The target is a bacterial VOC family protein.

Target sequence: MSALTQGTHHIGLTVSMLEESTAFFTQILGWKEVFRKPSYPAVFVSDGSIMLTLWQVKSNHRMEFDRRSNVGLHHLALGVANEETLQQIHQKIADSGLRIEFPPEDVGDGPSKHMMCYEPSGIRVEFLCKGN

Starting binder: LSKRAFRAVIEEVRRLVRELADMPEELAVAVHALLLKNKVTKEEAEEIKRRIPGDSPALKELADILDQYIRYAASQ

Co-folded model of the target and the binder:
Amino acid sequence: MSALTQGTHHIGLTVSMLEESTAFFTQILGWKEVFRKPSYPAVFVSDGSIMLTLWQVKSNHRMEFDRRSNVGLHHLALGVANEETLQQIHQKIADSGLRIEFPPEDVGDGPSKHMMCYEPSGIRVEFLCKGN
Amino acid sequence: LSKRAFRAVIEEVRRLVRELADMPEELAVAVHALLLKNKVTKEEAEEIKRRIPGDSPALKELADILDQYIRYAASQ
Repeated sequence: MSALTQGTHHIGLTVSMLEESTAFFTQILGWKEVFRKPSYPAVFVSDGSIMLTLWQVKSNHRMEFDRRSNVGLHHLALGVANEETLQQIHQKIADSGLRIEFPPEDVGDGPSKHMMCYEPSGIRVEFLCKGN
Repeated sequence: LSKRAFRAVIEEVRRLVRELADMPEELAVAVHALLLKNKVTKEEAEEIKRRIPGDSPALKELADILDQYIRYAASQ
């Protein structure tokens, strides 16, 4: 029996710092802004393959992202074309002052490489490329 | 898009406006996802806007969705 779904249609993320989270995707990762609506508030961004919808958290009693204690997203993993691009992303994130959990390293014994960071709203983001 | 695929996109936009008329956030997500998935061009999005006019809240929301998509598509 084949899978009944055809991949990811889109992912909605609640964020605490809407403009800063948007800039992470558009200015660091080169994604494009597709739509924004201040009254929601929300911004939609895309890299041409997937759309993320970013929604400003509205509650004064917000919960921070915490993969260990909150049921929900553990991390978001984004594919990257090669190691050169992974190193470029790492340098841009480092220059921006965002928290890096670990820099580019082998996944297990390789050949894949990955890194892990936190975008401005604290969501855990992985970048992963296939090894050479 | 082919003529048939484009007609199918227009009919899906009409359906989304009807079904999500009182759910503007859901309408915005669904329409943008549809347009991006089908790689709708600037010219095609302009045509959709011409074919689905109106002043209801849902149709005003659609016009804003299409205007922003047209700007996005023009930058591609």

None of these binders was made or assayed, and every structure and binding effect described here is a prediction.

The first candidate changed the binder's Glu25 to Val, Glu61 to Gln and Asp64 to Asn. Glu25 had rested against the target's Tyr40 and Trp55. Glu61 and Asp64 had formed salt bridges with the target's Lys37, and Glu61 had also hydrogen-bonded to Tyr40. Predicted affinity fell sharply, and no reliable bound structure emerged. Amides can hydrogen-bond but carry no charge, so leaving Lys37 without its acidic partners was a plausible cause. The starting binder remained the best design so far and the basis for the next swaps.

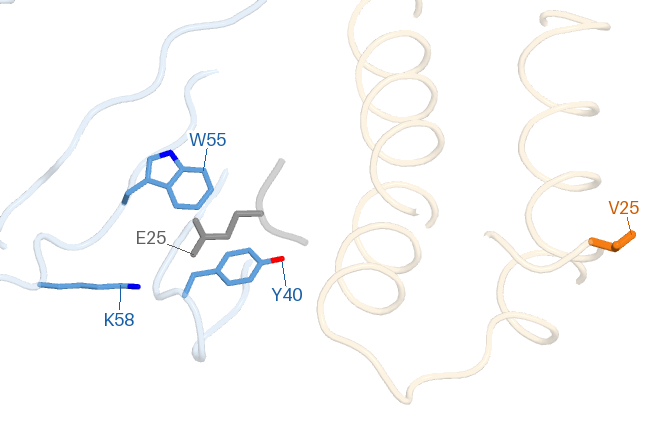
Glu25 to Val, overlaid on the earlier pose near Tyr40, Trp55 and Lys58, with the old side chain gray, the new one orange and target residues blue. The close-ups each come from a single predicted structure, whose polar contacts are dashed; only those that persist from model to model count as bonds in the text.

Next came Glu25 to Tyr, Val29 to Met and Ile65 to Met. Val29 had nestled among the target's His10, Phe44, Thr53 and Trp55, while Ile65 lay against its Phe35. The candidate was expected to be a much weaker binder, with no dependable placement. Flexible methionines may have fitted less neatly than the branched side chains they replaced.

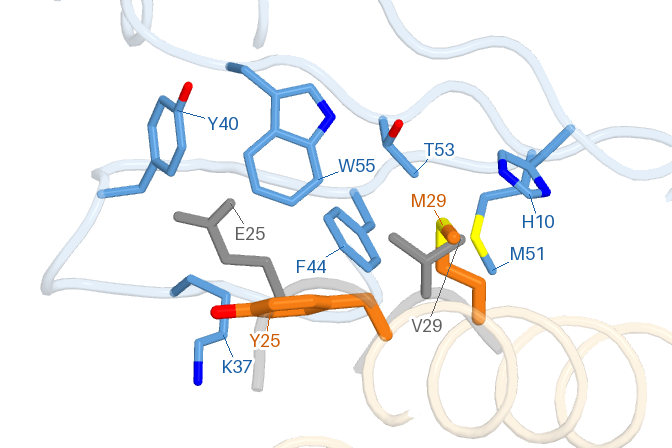
Val29 to Met and Glu25 to Tyr, with target residues including His10, Tyr40, Phe44 and Trp55.

Glu25 to Leu was then combined with Ala33 to Ile and Tyr72 to Lys. Ala33 had only grazed the target's His9 and Met51, whereas Tyr72 had leaned on its Lys32 and Val34. A steep fall in predicted affinity followed, leaving the new contacts uncertain. Putting a positive charge where an aromatic ring had met a target lysine may have introduced repulsion.

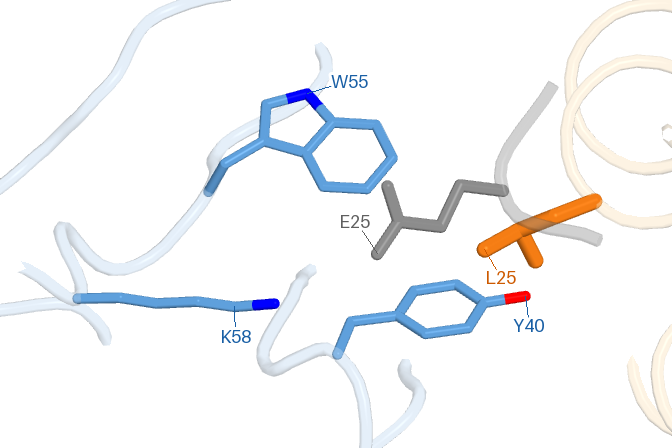
Glu25 to Leu, overlaid on the earlier pose beside the target's Tyr40, Trp55 and Lys58.

Another candidate carried Ala28 to Leu, Leu36 to Thr and Tyr72 to Leu. Ala28 had sat against the target's Phe35 and Phe44, and Leu36 against its Val34 and Met51. Predicted affinity again fell a long way, and the complex could not be modelled with confidence. Leucine may have crowded the rings at position 28, while the other swaps reduced nonpolar cover over Val34.

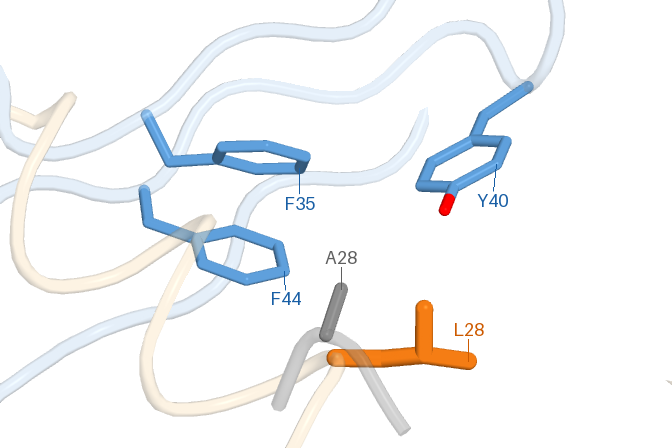
Ala28 to Leu, overlaid on the earlier pose among the target's Phe35, Tyr40 and Phe44.

Ala28 to Thr came with Asp64 to Ile and Gln68 to Met. Gln68 had lain against the target's Phe35 and hydrogen-bonded to the backbone of its Arg36. This was expected to be a far weaker binder and lacked a trustworthy pose. Isoleucine and methionine could not reproduce the salt bridge and hydrogen bond of their predecessors, which probably contributed.

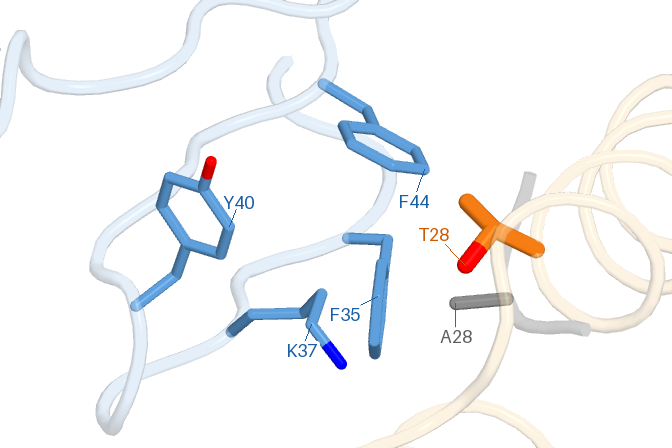
Ala28 to Thr, with the target's Phe35, Lys37, Tyr40 and Phe44.

The next pair was Lys39 to Leu, at a binder loop position that brushed the target's Gly48, and Asp64 to Arg, at the salt bridge. Predicted affinity dropped heavily, with no settled binding arrangement. The charge reversal was the likelier culprit, since arginine would repel the target's Lys37.

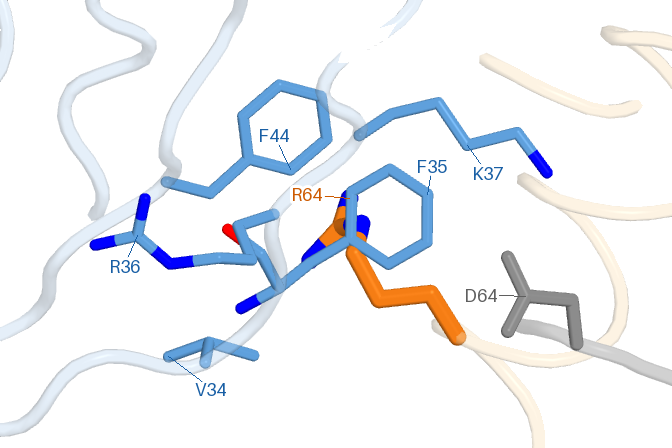
Asp64 to Arg, overlaid on the earlier pose near the target's Phe35, Arg36 and Lys37.

Phe6 to Leu and Asn38 to Pro altered binder residues that had no lasting contact with the target. The result was expected to be a much weaker binder, and its placement was unresolved. Contacts offered no explanation, although proline restricts the backbone and might have distorted the end of the second helix.

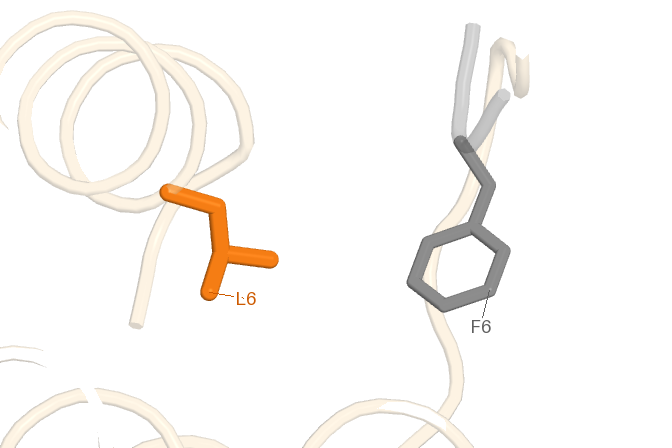
Phe6 to Leu, overlaid on the earlier pose, with no target residue close enough to draw.

Phe6 to Leu recurred alongside Ala21 to Pro and His32 to Lys. Of these, only His32 had engaged the target, touching Val34, Phe35, Phe44 and Met51. Predicted affinity fell steeply, and no credible complex was found. That nonpolar patch would probably accommodate a long, charged side chain poorly.

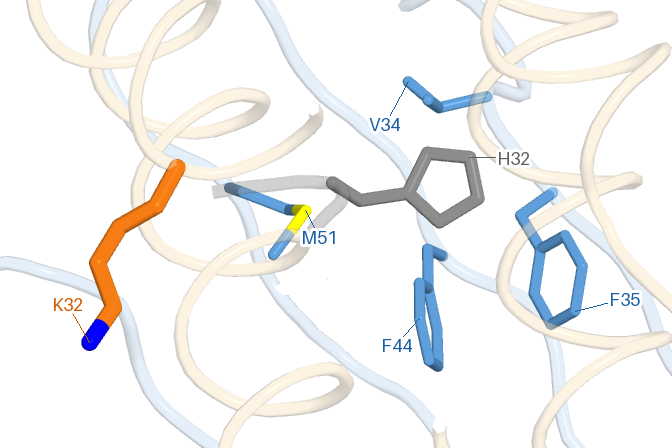
His32 to Lys, overlaid on the earlier pose against the target's Val34, Phe35, Phe44 and Met51.

Ala28 to Phe, Ile65 to Tyr and Tyr72 to Val changed two binder residues bordering the target's Phe35 and one covering its Lys32 and Val34. The loss of predicted affinity was large, and the docking uncertain. The added rings may have competed for limited room around Phe35.

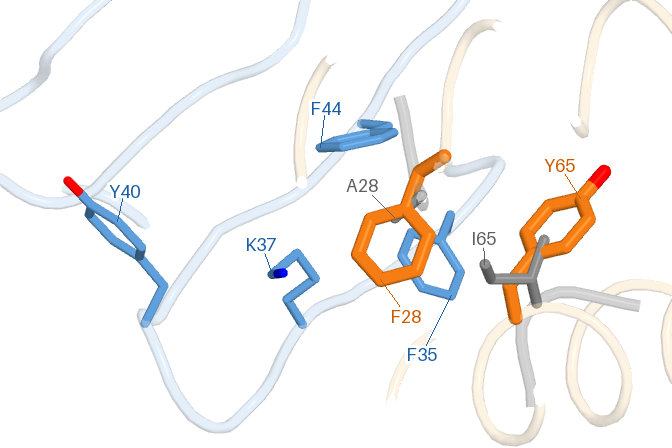
Ala28 to Phe and Ile65 to Tyr, with the target's Phe35, Lys37, Tyr40 and Phe44.

Pro24 to Ala was paired with Tyr69 to Phe. The backbone of Pro24 had hydrogen-bonded to the target's Tyr40, and Tyr69 had only skimmed its Val34. This candidate was expected to be a far weaker binder, without a reliable pose. Alanine could in principle make the same bond, so perhaps proline's rigidity or the tyrosine hydroxyl had helped hold the binder's shape.

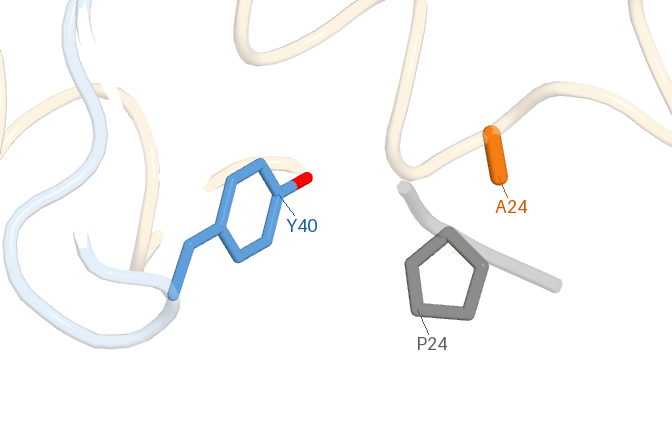
Pro24 to Ala, overlaid on the earlier pose beside the target's Tyr40.

Glu61 to Leu and Asp64 to Ser replaced both partners of the target's Lys37, while Gln76 to Phe changed a terminal residue in slight contact with its Lys32. Predicted affinity fell greatly, and the new contacts could not be established. As in the first candidate, the missing negative charges were a likely reason.

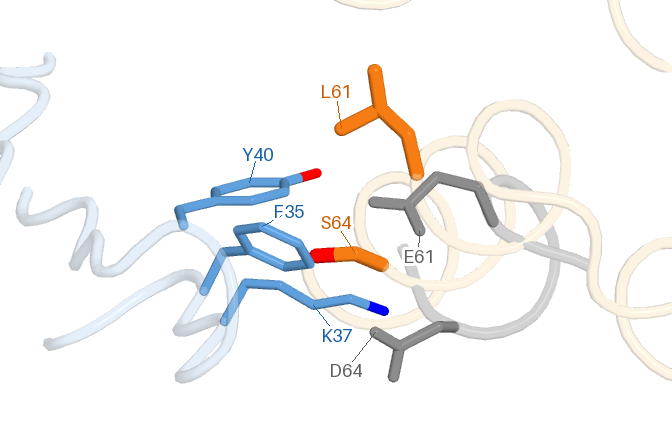
Glu61 to Leu and Asp64 to Ser, overlaid on the earlier pose near the target's Phe35, Lys37 and Tyr40.

Val29 to Lys and Glu61 to Pro involved the binder's contacts around the target's Trp55 and Lys37, respectively. A much weaker binder was predicted, with no convincing placement. Burying a charge among aromatic rings is costly, and proline would both forfeit the salt bridge and risk bending the fourth helix.

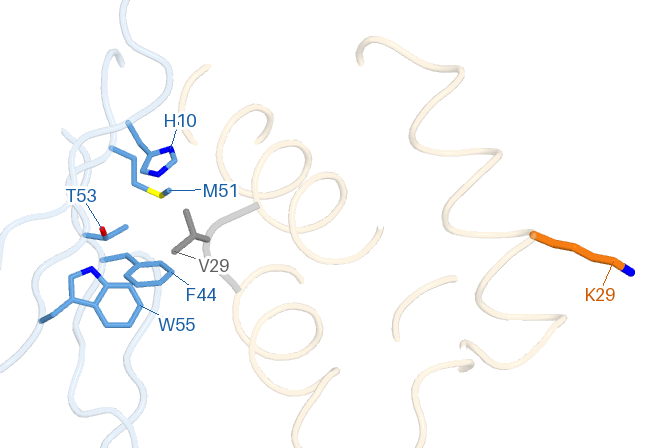
Val29 to Lys, overlaid on the earlier pose among the target's His10, Phe44, Met51, Thr53 and Trp55.

Pro24 to Met, Asp64 to Gln and Gln68 to Trp replaced residues that had made polar links to the target's Tyr40, Lys37 and Arg36. Predicted affinity plunged, and the bound structure was indeterminate. Losing the acid and exchanging a slender amide for a bulky ring may both have hurt.

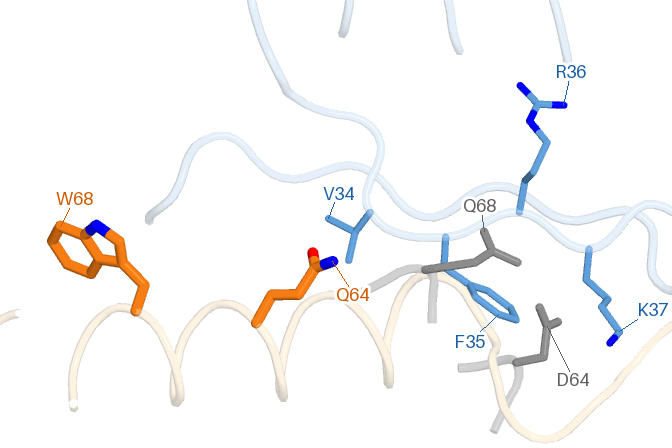
Gln68 to Trp and Asp64 to Gln, overlaid on the earlier pose by the target's Val34, Phe35, Arg36 and Lys37.

Glu25 to Gln and Asp64 to Thr removed acids facing the target's Tyr40 and Lys37, and His32 to Phe changed the ring over its Val34 and Phe44. The candidate was expected to be a much weaker binder and gave no dependable complex. Phenylalanine matched the nonpolar patch chemically, but its size or the lost charges may have outweighed that.

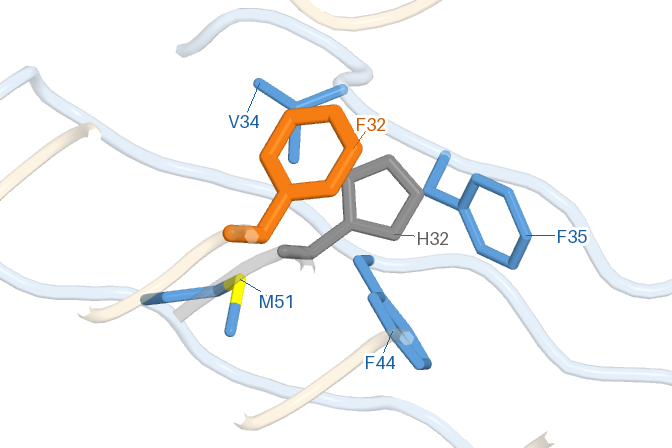
His32 to Phe, with the target's Val34, Phe35, Phe44 and Met51.

Glu25 to Leu, Asp64 to Ser and Gln68 to Trp revisited the contacts with the target's Trp55, Lys37 and Arg36. Once more predicted affinity fell sharply, with the pose in doubt. Each swap had already appeared in an unfavorable combination, and the loss of polar partners for the target was again a plausible cause.

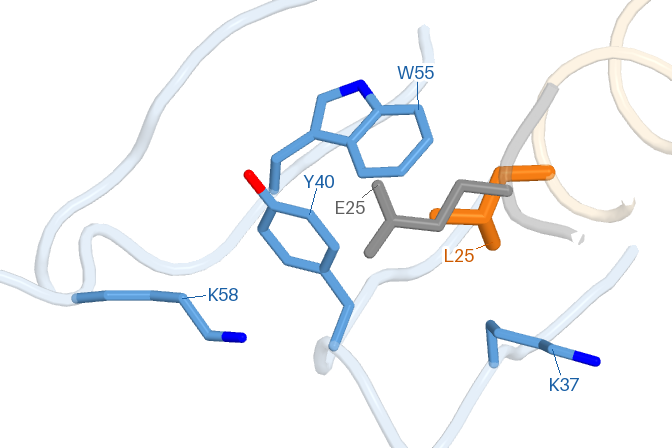
Glu25 to Leu, with the target's Lys37, Tyr40, Trp55 and Lys58.

Phe6 to Leu, Leu59 to Tyr and Ala63 to Glu all concerned residues without steady target contacts. The fall in predicted affinity was large, and no secure placement resulted. The interface did not explain it, though the binder's own packing may have suffered. None of the swaps up to this point was kept.

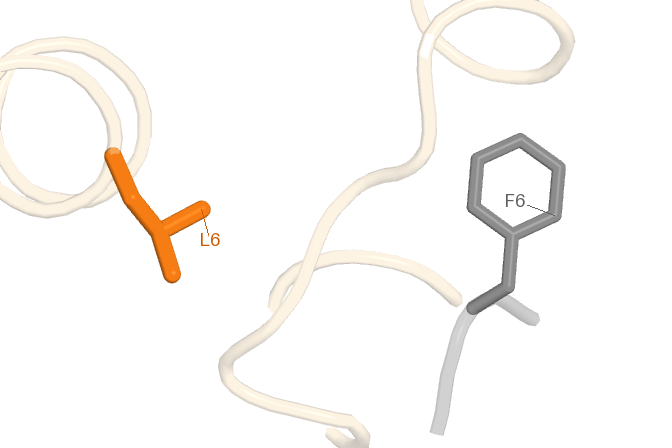
Phe6 to Leu, overlaid on the earlier pose, with no target residue within drawing range.

Met23 to Gln, in a binder loop, and Lys49 to Arg, in the third helix, likewise changed residues with no persistent hold on the target. Predicted affinity rose, and this became the best design so far, with both swaps carried forward. Neither new side chain made a steady contact, so any benefit was presumably indirect.

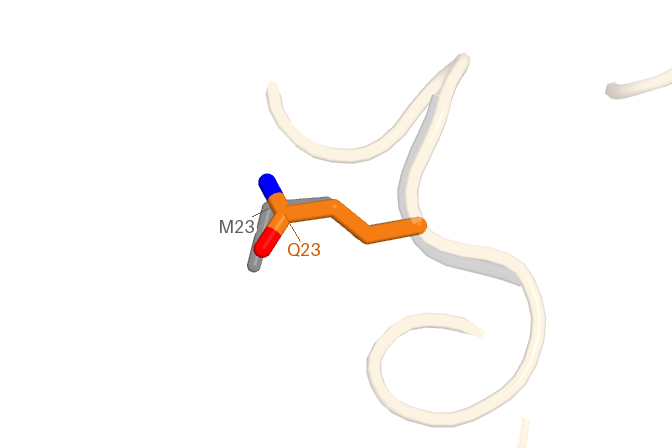
Met23 to Gln, with no target residue near enough to be shown.

On that background came Arg4 to Glu, His32 to Thr and Thr41 to Ser. Only His32 had consistently touched the target, at Val34, Phe35, Phe44 and Met51. The candidate was expected to be a much stronger binder, and all three swaps were kept. Thr32 still met Val34, Phe44 and Met51 but no longer reached Phe35, while Glu4 and Ser41 made no lasting contacts. A compact, branched side chain may have let the helix settle more closely than histidine, lysine or phenylalanine allowed, although the gain could not be assigned to that swap alone.

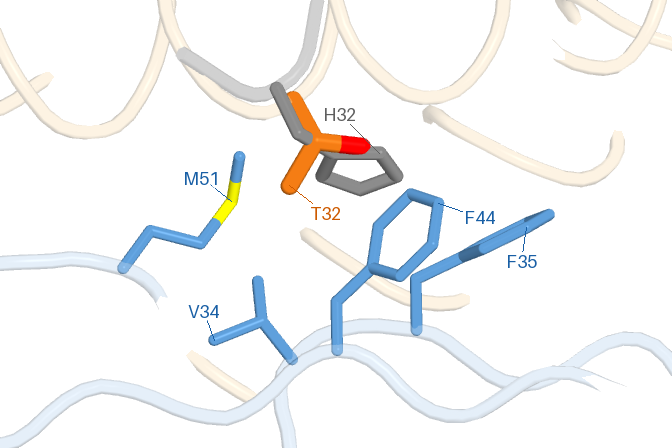
His32 to Thr, with the target's Val34, Phe35, Phe44 and Met51.

This was the best design overall, carrying Arg4 to Glu, Met23 to Gln, His32 to Thr, Thr41 to Ser and Lys49 to Arg. Its interface was modelled with confidence, and its predicted affinity was far above that of the start.

Final binder: LSKEAFRAVIEEVRRLVRELADQPEELAVAVTALLLKNKVSKEEAEEIRRRIPGDSPALKELADILDQYIRYAASQ

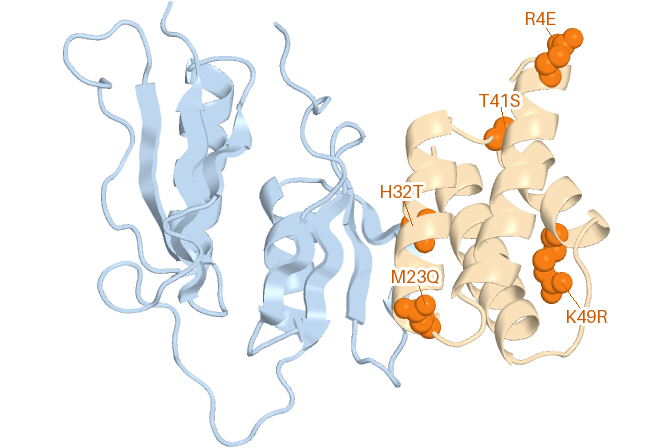
The whole final complex, with the target pale blue, the binder pale orange and the side chains that differ from the start as orange spheres.

The predictions favored a binder whose second helix laid modestly sized side chains on the target's largely nonpolar strands: small Ala28 against Phe35, Tyr40 and Phe44, branched Val29 by Phe44 and Trp55, and compact Thr32 and nonpolar Leu36 over Val34 and Met51. Pro24 and Glu25 met the target's Tyr40. From the fourth helix, acidic Glu61 and Asp64 paired with the target's Lys37, nonpolar Ile65 covered Phe35, the Gln68 amide reached the Arg36 backbone, and aromatic Tyr72 lay over Lys32 and Val34.

Because swaps always came in groups, these preferences remained inferences. The predictions argued against removing the binder's acids at 25, 61 and 64, adding bulk at 28, placing lysine at 29 or 32, introducing proline within helices, and assuming that residues away from the interface, such as Phe6, could be changed freely.